# Mutating a minibinder against a MarR family regulator

An arginine-rich helical surface poses an awkward chemical problem. Its long, flexible, positively charged side chains are well solvated, so a binder has to repay the water it displaces with salt bridges, hydrogen bonds and packing, while also accommodating the acidic and nonpolar residues nearby. Here that surface belongs to a MarR family transcriptional regulator from Actinomycetes, and the binder is a 76-residue miniprotein.

Target sequence: MPEDPTPDEVGAALLASVGLLVRRVRQVRVEGGELSEPERSALKQLDRTGPATSSELARQAHITPQAMGATLSALQAAGLIQRRPDSQDGRRKVLSLTDAGARDLQEKRSARTDLLARALAEAFTQDELTHLAAAAPLIRRLAENI

Starting binder: SNNKVVSKEDFKEASKEVIEEYKKETGYKLHEEELRVAKAAFKNEYRYARSQGANKKIFKKWTYSEIPGVVYVMDL

Co-folded model of the target and the binder:
């Protein structure tokens, strides 16, 4: 009979495996279109916080206004964002998502979860799925106690 | 209610309450896909809560703590 796993062994295994999983999920890309990292970041920021000026976006991204200007120009050329007058001050211009920009983000979010679910469906038995499902709350509990 | 194992009705009520409490506490409204992922995770947590004899209050605590993880992994 193999010996029971120790806390050190379980901790090491979870750190390695969970870390790899999170890294791979964040690296997933959708075929048929690829934004640069600065472009993706700017698009996500607009989705999270709503319309913003280029200066606000540059500050939040910790890059120069010049670099952000190039990023926003690329997104605008792709039809993913637009300039609009600020609702609070019509002389001030803000960047906002277009419908296409919002759909692009939703499709990429769905692609990540769909790829995970597809991998589970294709490469795992039902018994293995049951074990993984049972492990998930334990991993949550571990996170809460560190 | 706090004395009994979380019921299916408790699960449905608690899941809505936890999402609203997160919005109230943090000001962050989950996007549609984040909600879908969170609700799937809550359903799995409900299975675990039943197996542990957890009540509605404990179930809410566990599911609330999952929301930041969902937001983190969904943020590209």
């Amino acid at each position: 009979m193999p010996e029971d796993p120790t806390p050190d062994e379980v901790g090491a295994a979870l750190l390695a495996s969970v870390g790899l999983l999170v890294r791979r999920v964040r690296q997933v890309r959708v075929e048929g279109g690829e934004l640069s990292e600065p472009e993706r970041s700017a698009l996500k920021q607009l989705d999270r916080t709503g319309p913003a000026t280029s200066s606000e976006l540059a500050r939040q991204a910790h890059i120069t206004p010049q670099a952000m200007g190039a990023t926003l120009s690329a997104l605008q050329a792709a039809g993913l964002i637009q300039r609009r007058p600020d609702s609070q001050d019509g002389r001030r211009k803000v960047l906002s998502l277009t419908d296409a920009g919002a759909r692009d983000l939703q499709e990429k979010r769905s692609a990540r979860t769909d790829l995970l679910a597809r991998a589970l469906a294709e490469a795992f038995t039902q018994d293995e799925l049951t074990h993984l499902a049972a492990a998930a709350p334990l991993i949550r509990r571990l996170a809460e106690n560190i | 209610s706090n004395n009994k194992v979380v019921s299916k009705e408790d699960f449905k009520e608690a899941s809505k309450e936890v999402i609203e409490e997160y919005k109230k506490e943090t000001g962050y409204k989950l996007h549609e896909e984040e909600l879908r992922v969170a609700k799937a995770a809550f359903k799995n947590e409900y299975r675990y809560a039943r197996s542990q004899g957890a009540n509605k209050k404990i179930f809410k605590k566990w599911t609330y703590s999952e929301i930041p993880g969902v937001v983190y992994v969904m943020d590209l």

All structures and outcomes here are computed predictions, and none has been verified by measurement. Each design mutates the template, meaning the best binder so far, beginning with the starting sequence.

## 1. E34K

Binder Glu34, in helix 2, forms a salt bridge with target Arg48. E34K likely makes the binder far looser than the template. The model cannot place the mutant with confidence, plausibly because an attraction to the arginine has become a repulsion. Glu34 stays.

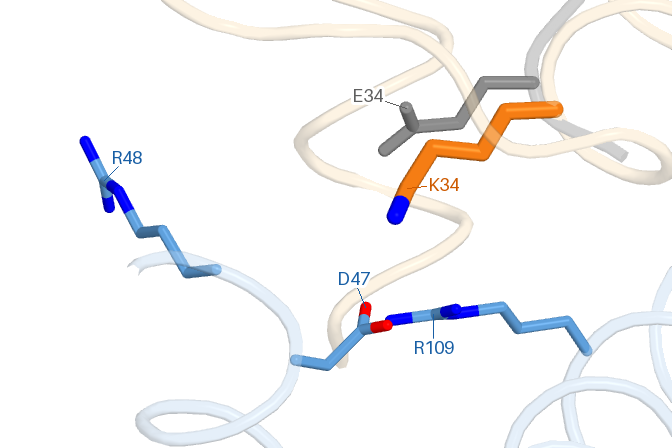
E34K beside target Asp47, Arg48 and Arg109, with the old side chain gray, the new one orange and target residues blue. Throughout, dashed lines are the polar contacts of just the one model drawn; the text goes by what most predictions agree on, which may be fewer bonds.

## 2. H31F

Binder His31, in a loop, hydrogen-bonds to target Asp47 and rests against both it and Arg109. The predicted effect of H31F on binding, judged against the template, is neutral. Phenylalanine keeps only the packing on Arg109, while binder Met74 loses target Thr113 and binder Asp75 loses its salt bridge to target Arg48. An aromatic ring against arginine may offset these losses. The mutation is not adopted.

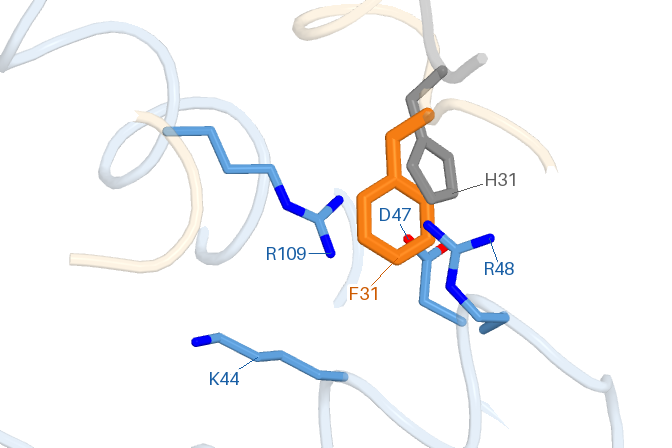
H31F with target Lys44, Asp47, Arg48 and Arg109.

## 3. Y28D

Binder Tyr28, a loop residue, lies against target Arg48 and hydrogen-bonds to it. Modeling suggests that, upon Y28D, the binder gains affinity. Aspartate makes no lasting target contact, but binder Met74 gains a backbone hydrogen bond with target Arg112. The added negative charge may suit this basic surface, or removing the ring may let the binder settle differently. Y28D enters the template.

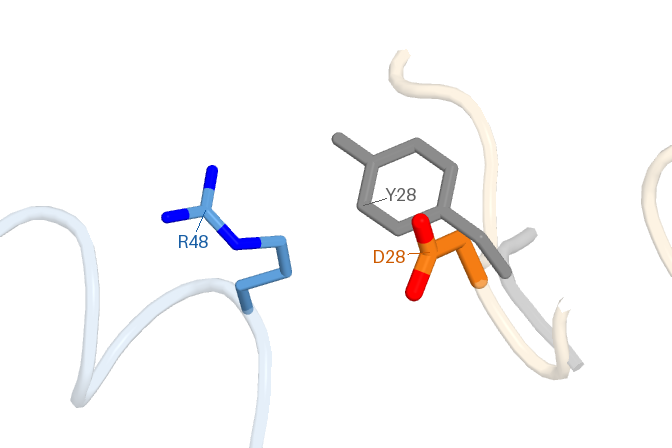
Y28D with target Arg48.

## 4. K29R and Y72H

Binder Lys29, in the loop, grazes target Asp47 and Arg48, and binder Tyr72, in helix 3, just reaches target Arg26. Together, K29R and Y72H are predicted to loosen binding. Arg29 only brushes target Arg48, His72 has no stable partner on the target, and binder His31 loses a hydrogen bond it makes to target Arg109 in the template. That loss may matter, but it cannot be assigned to either mutation. Neither is kept.

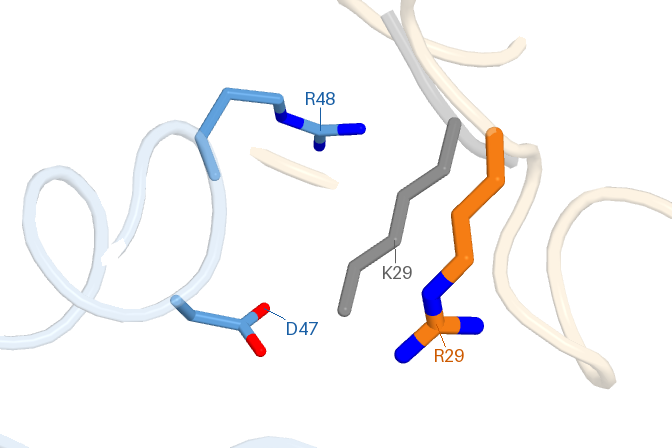
K29R with target Asp47 and Arg48.

## 5. H31N and N44L

Binder His31 hydrogen-bonds to target Asp47 and Arg109. Binder Asn44, in helix 2, sits against target Ala133 and hydrogen-bonds to its backbone. The computed effect of H31N with N44L is a reduction in binding. Asn31 scarcely reaches its partners, Leu44 keeps only the packing, and binder Glu45 stops packing against target Arg140. Lost hydrogen bonds at either mutated position could account for the result. The template stands.

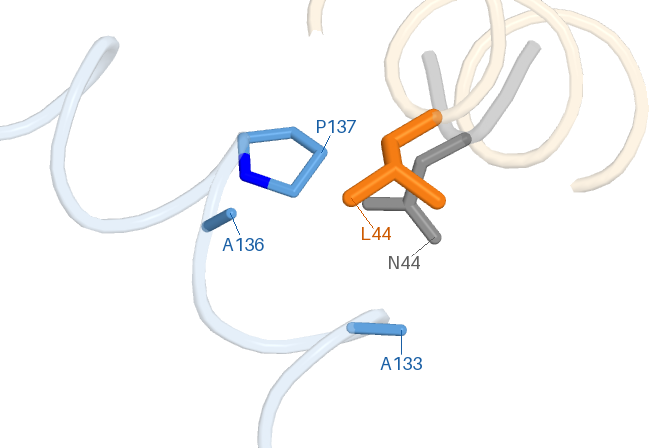
N44L with target Ala133, Ala136 and Pro137.

## 6. V73I and D75E

In helix 3, binder Val73 lightly touches target Arg112, while binder Asp75 makes a backbone hydrogen bond to target Lys44 and a salt bridge with Arg48. Modeling suggests that, upon V73I and D75E, the binder retains its affinity. Ile73 reaches target Val22. Glu75 keeps both interactions and adds a salt bridge to target Arg109, but also approaches the target's negative Asp47, so gains and repulsion may cancel. The pair is not carried forward.

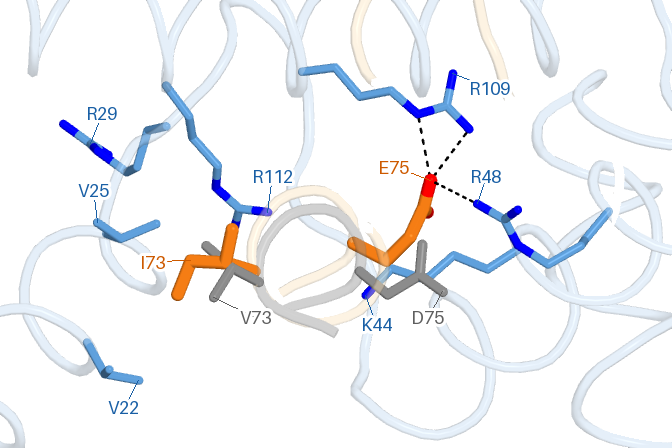
D75E and V73I with target residues including Val22, Lys44, Arg48, Arg109 and Arg112.

## 7. S51Q

Binder Ser51, in helix 2, has no persistent contact with the target. S51Q is expected to leave binding neither tighter nor looser. Glutamine also finds no partner, consistent with a position outside the interface. Binder Arg36 loses its hydrogen bond to target Thr113 at no apparent cost. Ser51 remains.

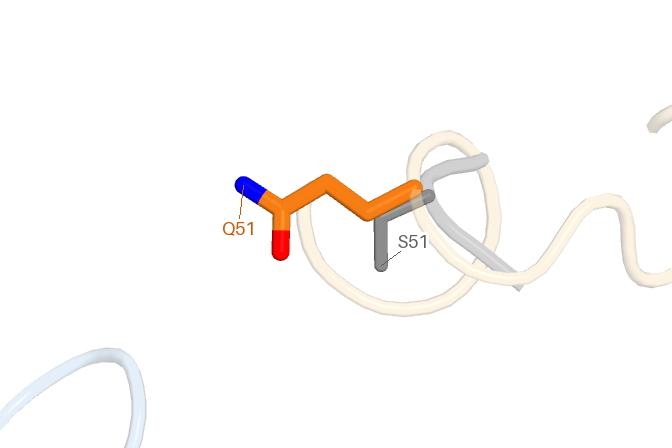
S51Q, with no target residue close enough to draw.

## 8. K29E and S65E

Binder Lys29 skims target Asp47 and Arg48, and binder Ser65, in helix 3, hydrogen-bonds to target Glu144. The modeled effect of K29E with S65E is weaker binding. Glu29 makes no steady contact. Glu65 forms a salt bridge with target Arg140 but presses against the like-charged Glu144. Binder His31 also loses its hydrogen bond to target Arg109, and binder Glu45 its packing on Arg140. Crowded carboxylates may outweigh the new bridge, though K29E could contribute. Both are dropped.

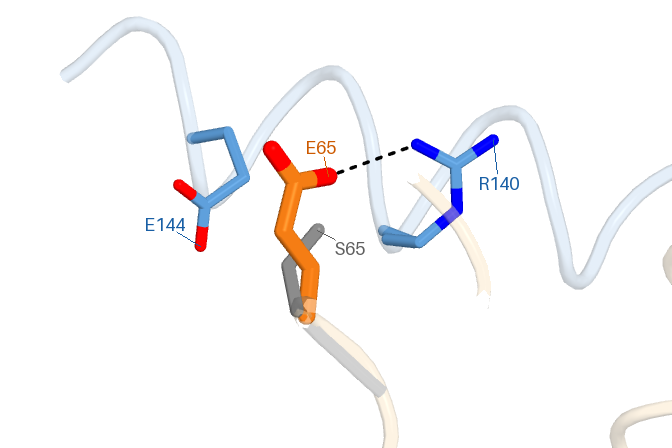
S65E with target Arg140 and Glu144.

## 9. E66L

Binder Glu66, in helix 3, lies against target Arg140. Modeling suggests that, upon E66L, the binder loses affinity. Leucine packs against the same arginine, so the contacts alone do not explain the loss. A purely aliphatic side chain may be a poorer neighbor for the charged guanidinium group. The template keeps Glu66.

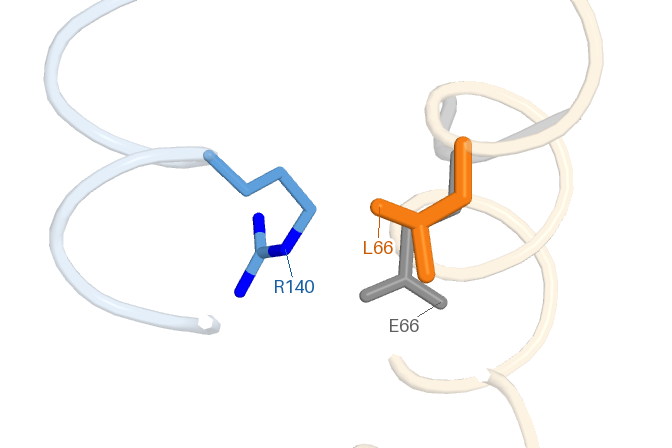
E66L with target Arg140.

## 10. H31T and A40I

Binder His31 links target Asp47 and Arg109 through hydrogen bonds, whereas binder Ala40, in helix 2, makes no regular target contact. H31T with A40I is predicted to give a much looser binder. Thr31 rests on Arg109 without either bond, and Ile40 does not engage the target. Binder Val37 loses its packing on target Thr113, and binder Leu76 its backbone hydrogen bond to target Lys44. Threonine may be too short, and isoleucine's bulk may disturb helix 2. Neither is retained.

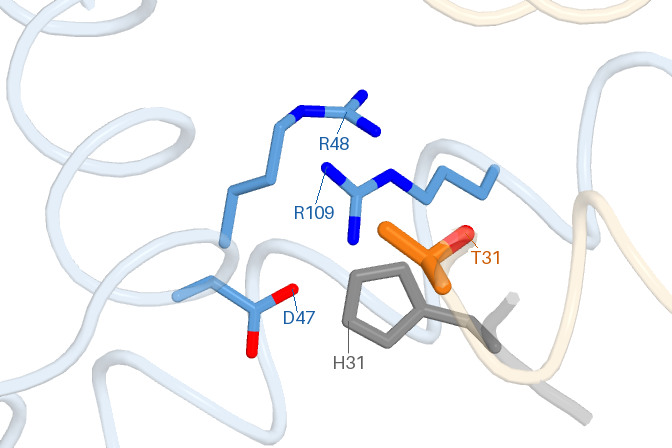
H31T with target Asp47, Arg48 and Arg109.

## 11. H31F

H31F now goes into the template carrying Asp28, where binder His31 hydrogen-bonds to target Asp47 and Arg109 and packs against the latter. The predicted effect is a large reduction in binding. No reliable bound arrangement emerges, although the same mutation is neutral in design 2. The two templates differ only by Y28D, so the loop may depend more on histidine's hydrogen bonds once binder Tyr28 no longer holds target Arg48. His31 stays.

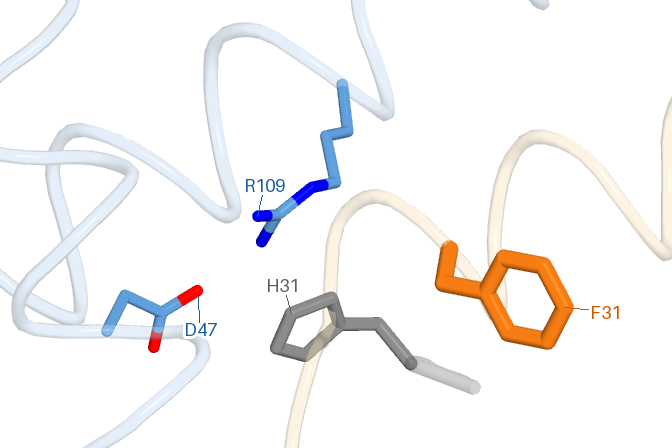
H31F laid onto the template's pose, with target Asp47 and Arg109.

## 12. A40P and E66Y

Binder Ala40 has no settled target contact, and binder Glu66 leans on target Arg140. Modeling suggests that, upon A40P and E66Y, the binder gains affinity. Pro40 remains without a partner, and Tyr66 packs against Arg140. Binder Glu33 gains a salt bridge to target Arg109 and binder Met74 gains packing on target Arg112, while binder Arg36 loses its hydrogen bond to target Thr113.

Unlike leucine, tyrosine offers arginine an aromatic face and a polar group, and proline may reshape helix 2. Either could explain the gain, and both enter the template.

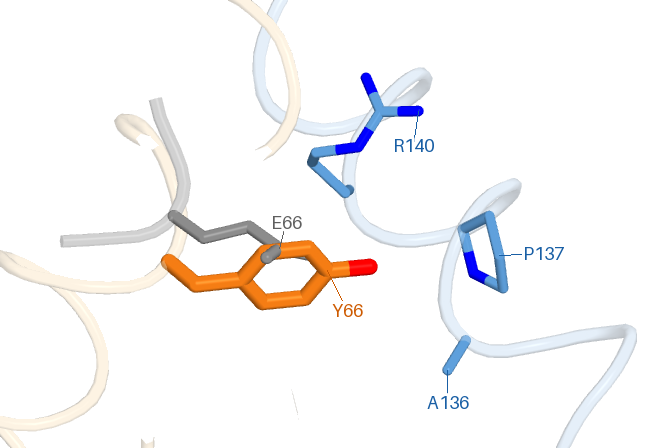
E66Y with target Ala136, Pro137 and Arg140.

## 13. P68A

Binder Pro68 sits in helix 3 without a sustained target contact. P68A is expected to make the binder looser than the template. Alanine makes no contact either, so the interface offers no explanation. Proline may support a helix shape that positions other residues, and it is retained.

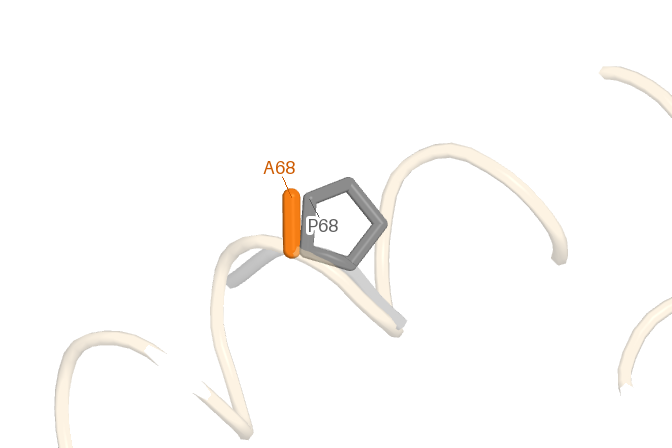
P68A, with no target residue near enough to show.

## 14. R36K and E45Y

In helix 2, binder Arg36 rests on target Thr113, and binder Glu45 packs against target Pro137 and Arg140, forming a salt bridge with the latter. The computed effect of R36K with E45Y is a steep drop in binding. Lys36 hardly reaches Thr113, and Tyr45 keeps the packing but trades the salt bridge for a hydrogen bond.

Target Arg109 switches its salt bridge from binder Glu33 to Asp75. Binder Ser65 loses packing on target Arg140, and binder Val73 a backbone hydrogen bond to target Arg112. Lost charge pairing is one plausible cause, but the mutations are not separated. Both are discarded.

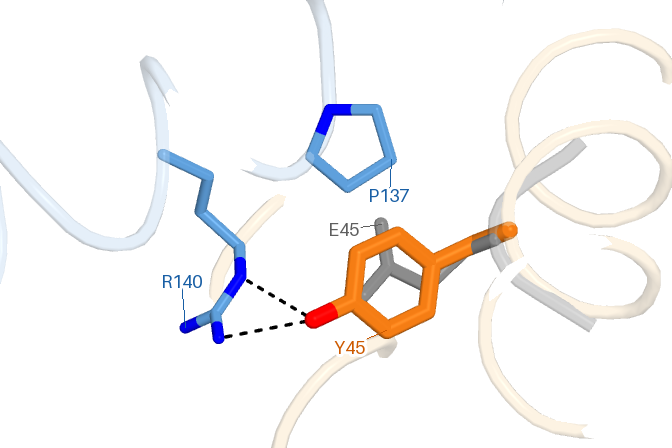
E45Y with target Pro137 and Arg140.

## 15. R36Q and V71Y

Binder Arg36 contacts target Thr113, and binder Val71, in helix 3, only grazes target Arg48. Modeling suggests that, upon R36Q and V71Y, the binder loses a great deal of affinity. Gln36 has no steady contact, Tyr71 packs against Arg48, and the binder shifts, losing the hold of its His31 on target Asp47 and Arg109. The larger ring may displace the binder, or the missing arginine may let it slip. The template is unchanged.

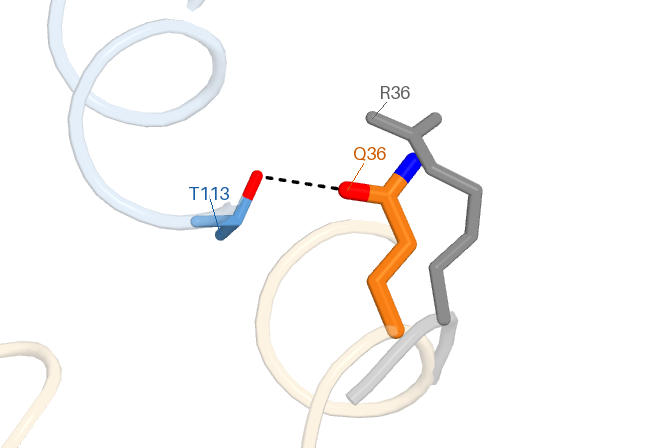
R36Q with target Thr113.

## 16. K4E

Binder Lys4 lies in a loop near the N-terminus and makes no lasting target contact. K4E is predicted to loosen binding. Glutamate also stays off the target, and binder Met74 loses its packing on target Arg112. The link is unclear, but added negative charge evidently does not help everywhere. Lys4 is kept.

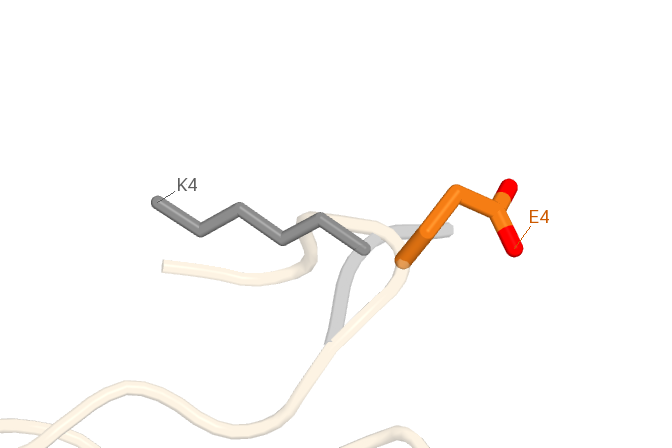
K4E, with no target residue within drawing range.

## 17. F11Y and A38L

Neither binder Phe11, in helix 1, nor binder Ala38, in helix 2, consistently touches the target. The modeled effect of F11Y with A38L is an improvement in binding. The new side chains make no steady target contacts either, so direct interactions do not explain it. One or both may improve packing within the binder. Both are carried forward.

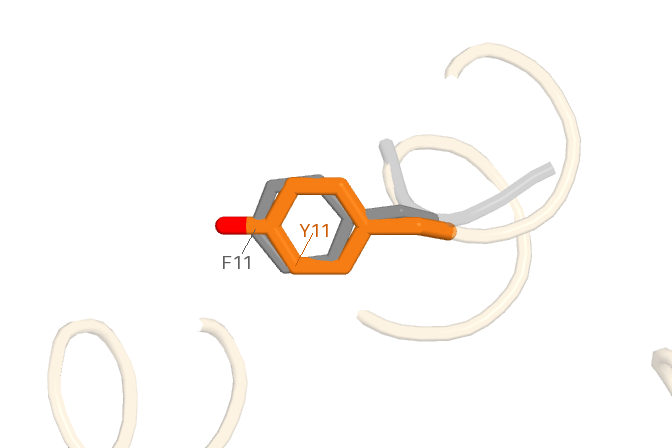
F11Y, with no target residue close enough to appear.

## The resulting binder

The best design overall is design 17, which carries F11Y, Y28D, A38L, A40P and E66Y. It is predicted to bind far better than the starting sequence, and its interface is modeled with confidence.

Final sequence: SNNKVVSKEDYKEASKEVIEEYKKETGDKLHEEELRVLKPAFKNEYRYARSQGANKKIFKKWTYSYIPGVVYVMDL

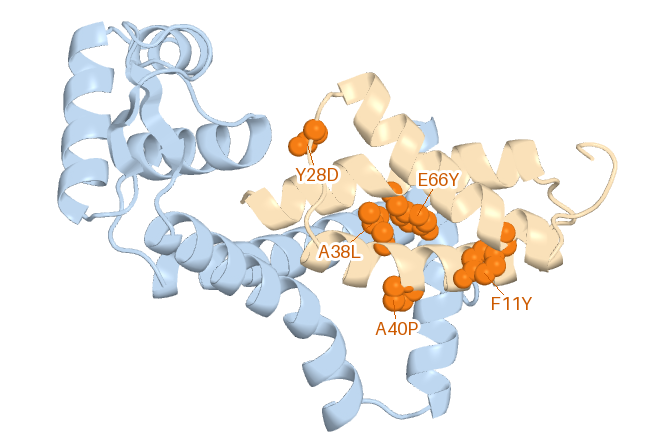
The whole final complex, with the target pale blue, the binder pale orange and side chains that differ from the start as orange spheres.

## What this target wants from a binder

The predictions favor acidic side chains placed to meet particular arginines: binder Glu34 and Asp75 at target Arg48, binder Glu33 at target Arg109, and binder Glu45 at target Arg140. With Asp28 in the binder, they also favor histidine at position 31, hydrogen-bonding to both target Asp47 and Arg109.

Packing surrounds these polar contacts. Binder Trp62 and Tyr66 set aromatic rings against target Arg140, binder Tyr48 covers target Pro137 and Leu138, and binder Arg36, Val37 and Met74 gather around target Thr113, with Arg36 also pairing with target Asp114. The binder's small polar Asn44 and Ser65 hydrogen-bond to the target's Ala133 backbone and Glu144, respectively. Most of these roles rest on modeled contacts or paired mutations, so they are less certain. Away from direct contact, the predictions favor binder Lys4, Asp28 and Pro68, along with Tyr11 and Leu38 as a pair and Pro40 together with Tyr66.

In the binder, the predictions argue against lysine at 34, leucine at 66 and giving up the hydrogen bonds at 31. More tentatively, they disfavor an acid at 65, a bulky ring at 71 and replacing Arg36 or Glu45. They also favor rechecking a mutation whenever the template changes, since one that is tolerated in one background can be costly in the next.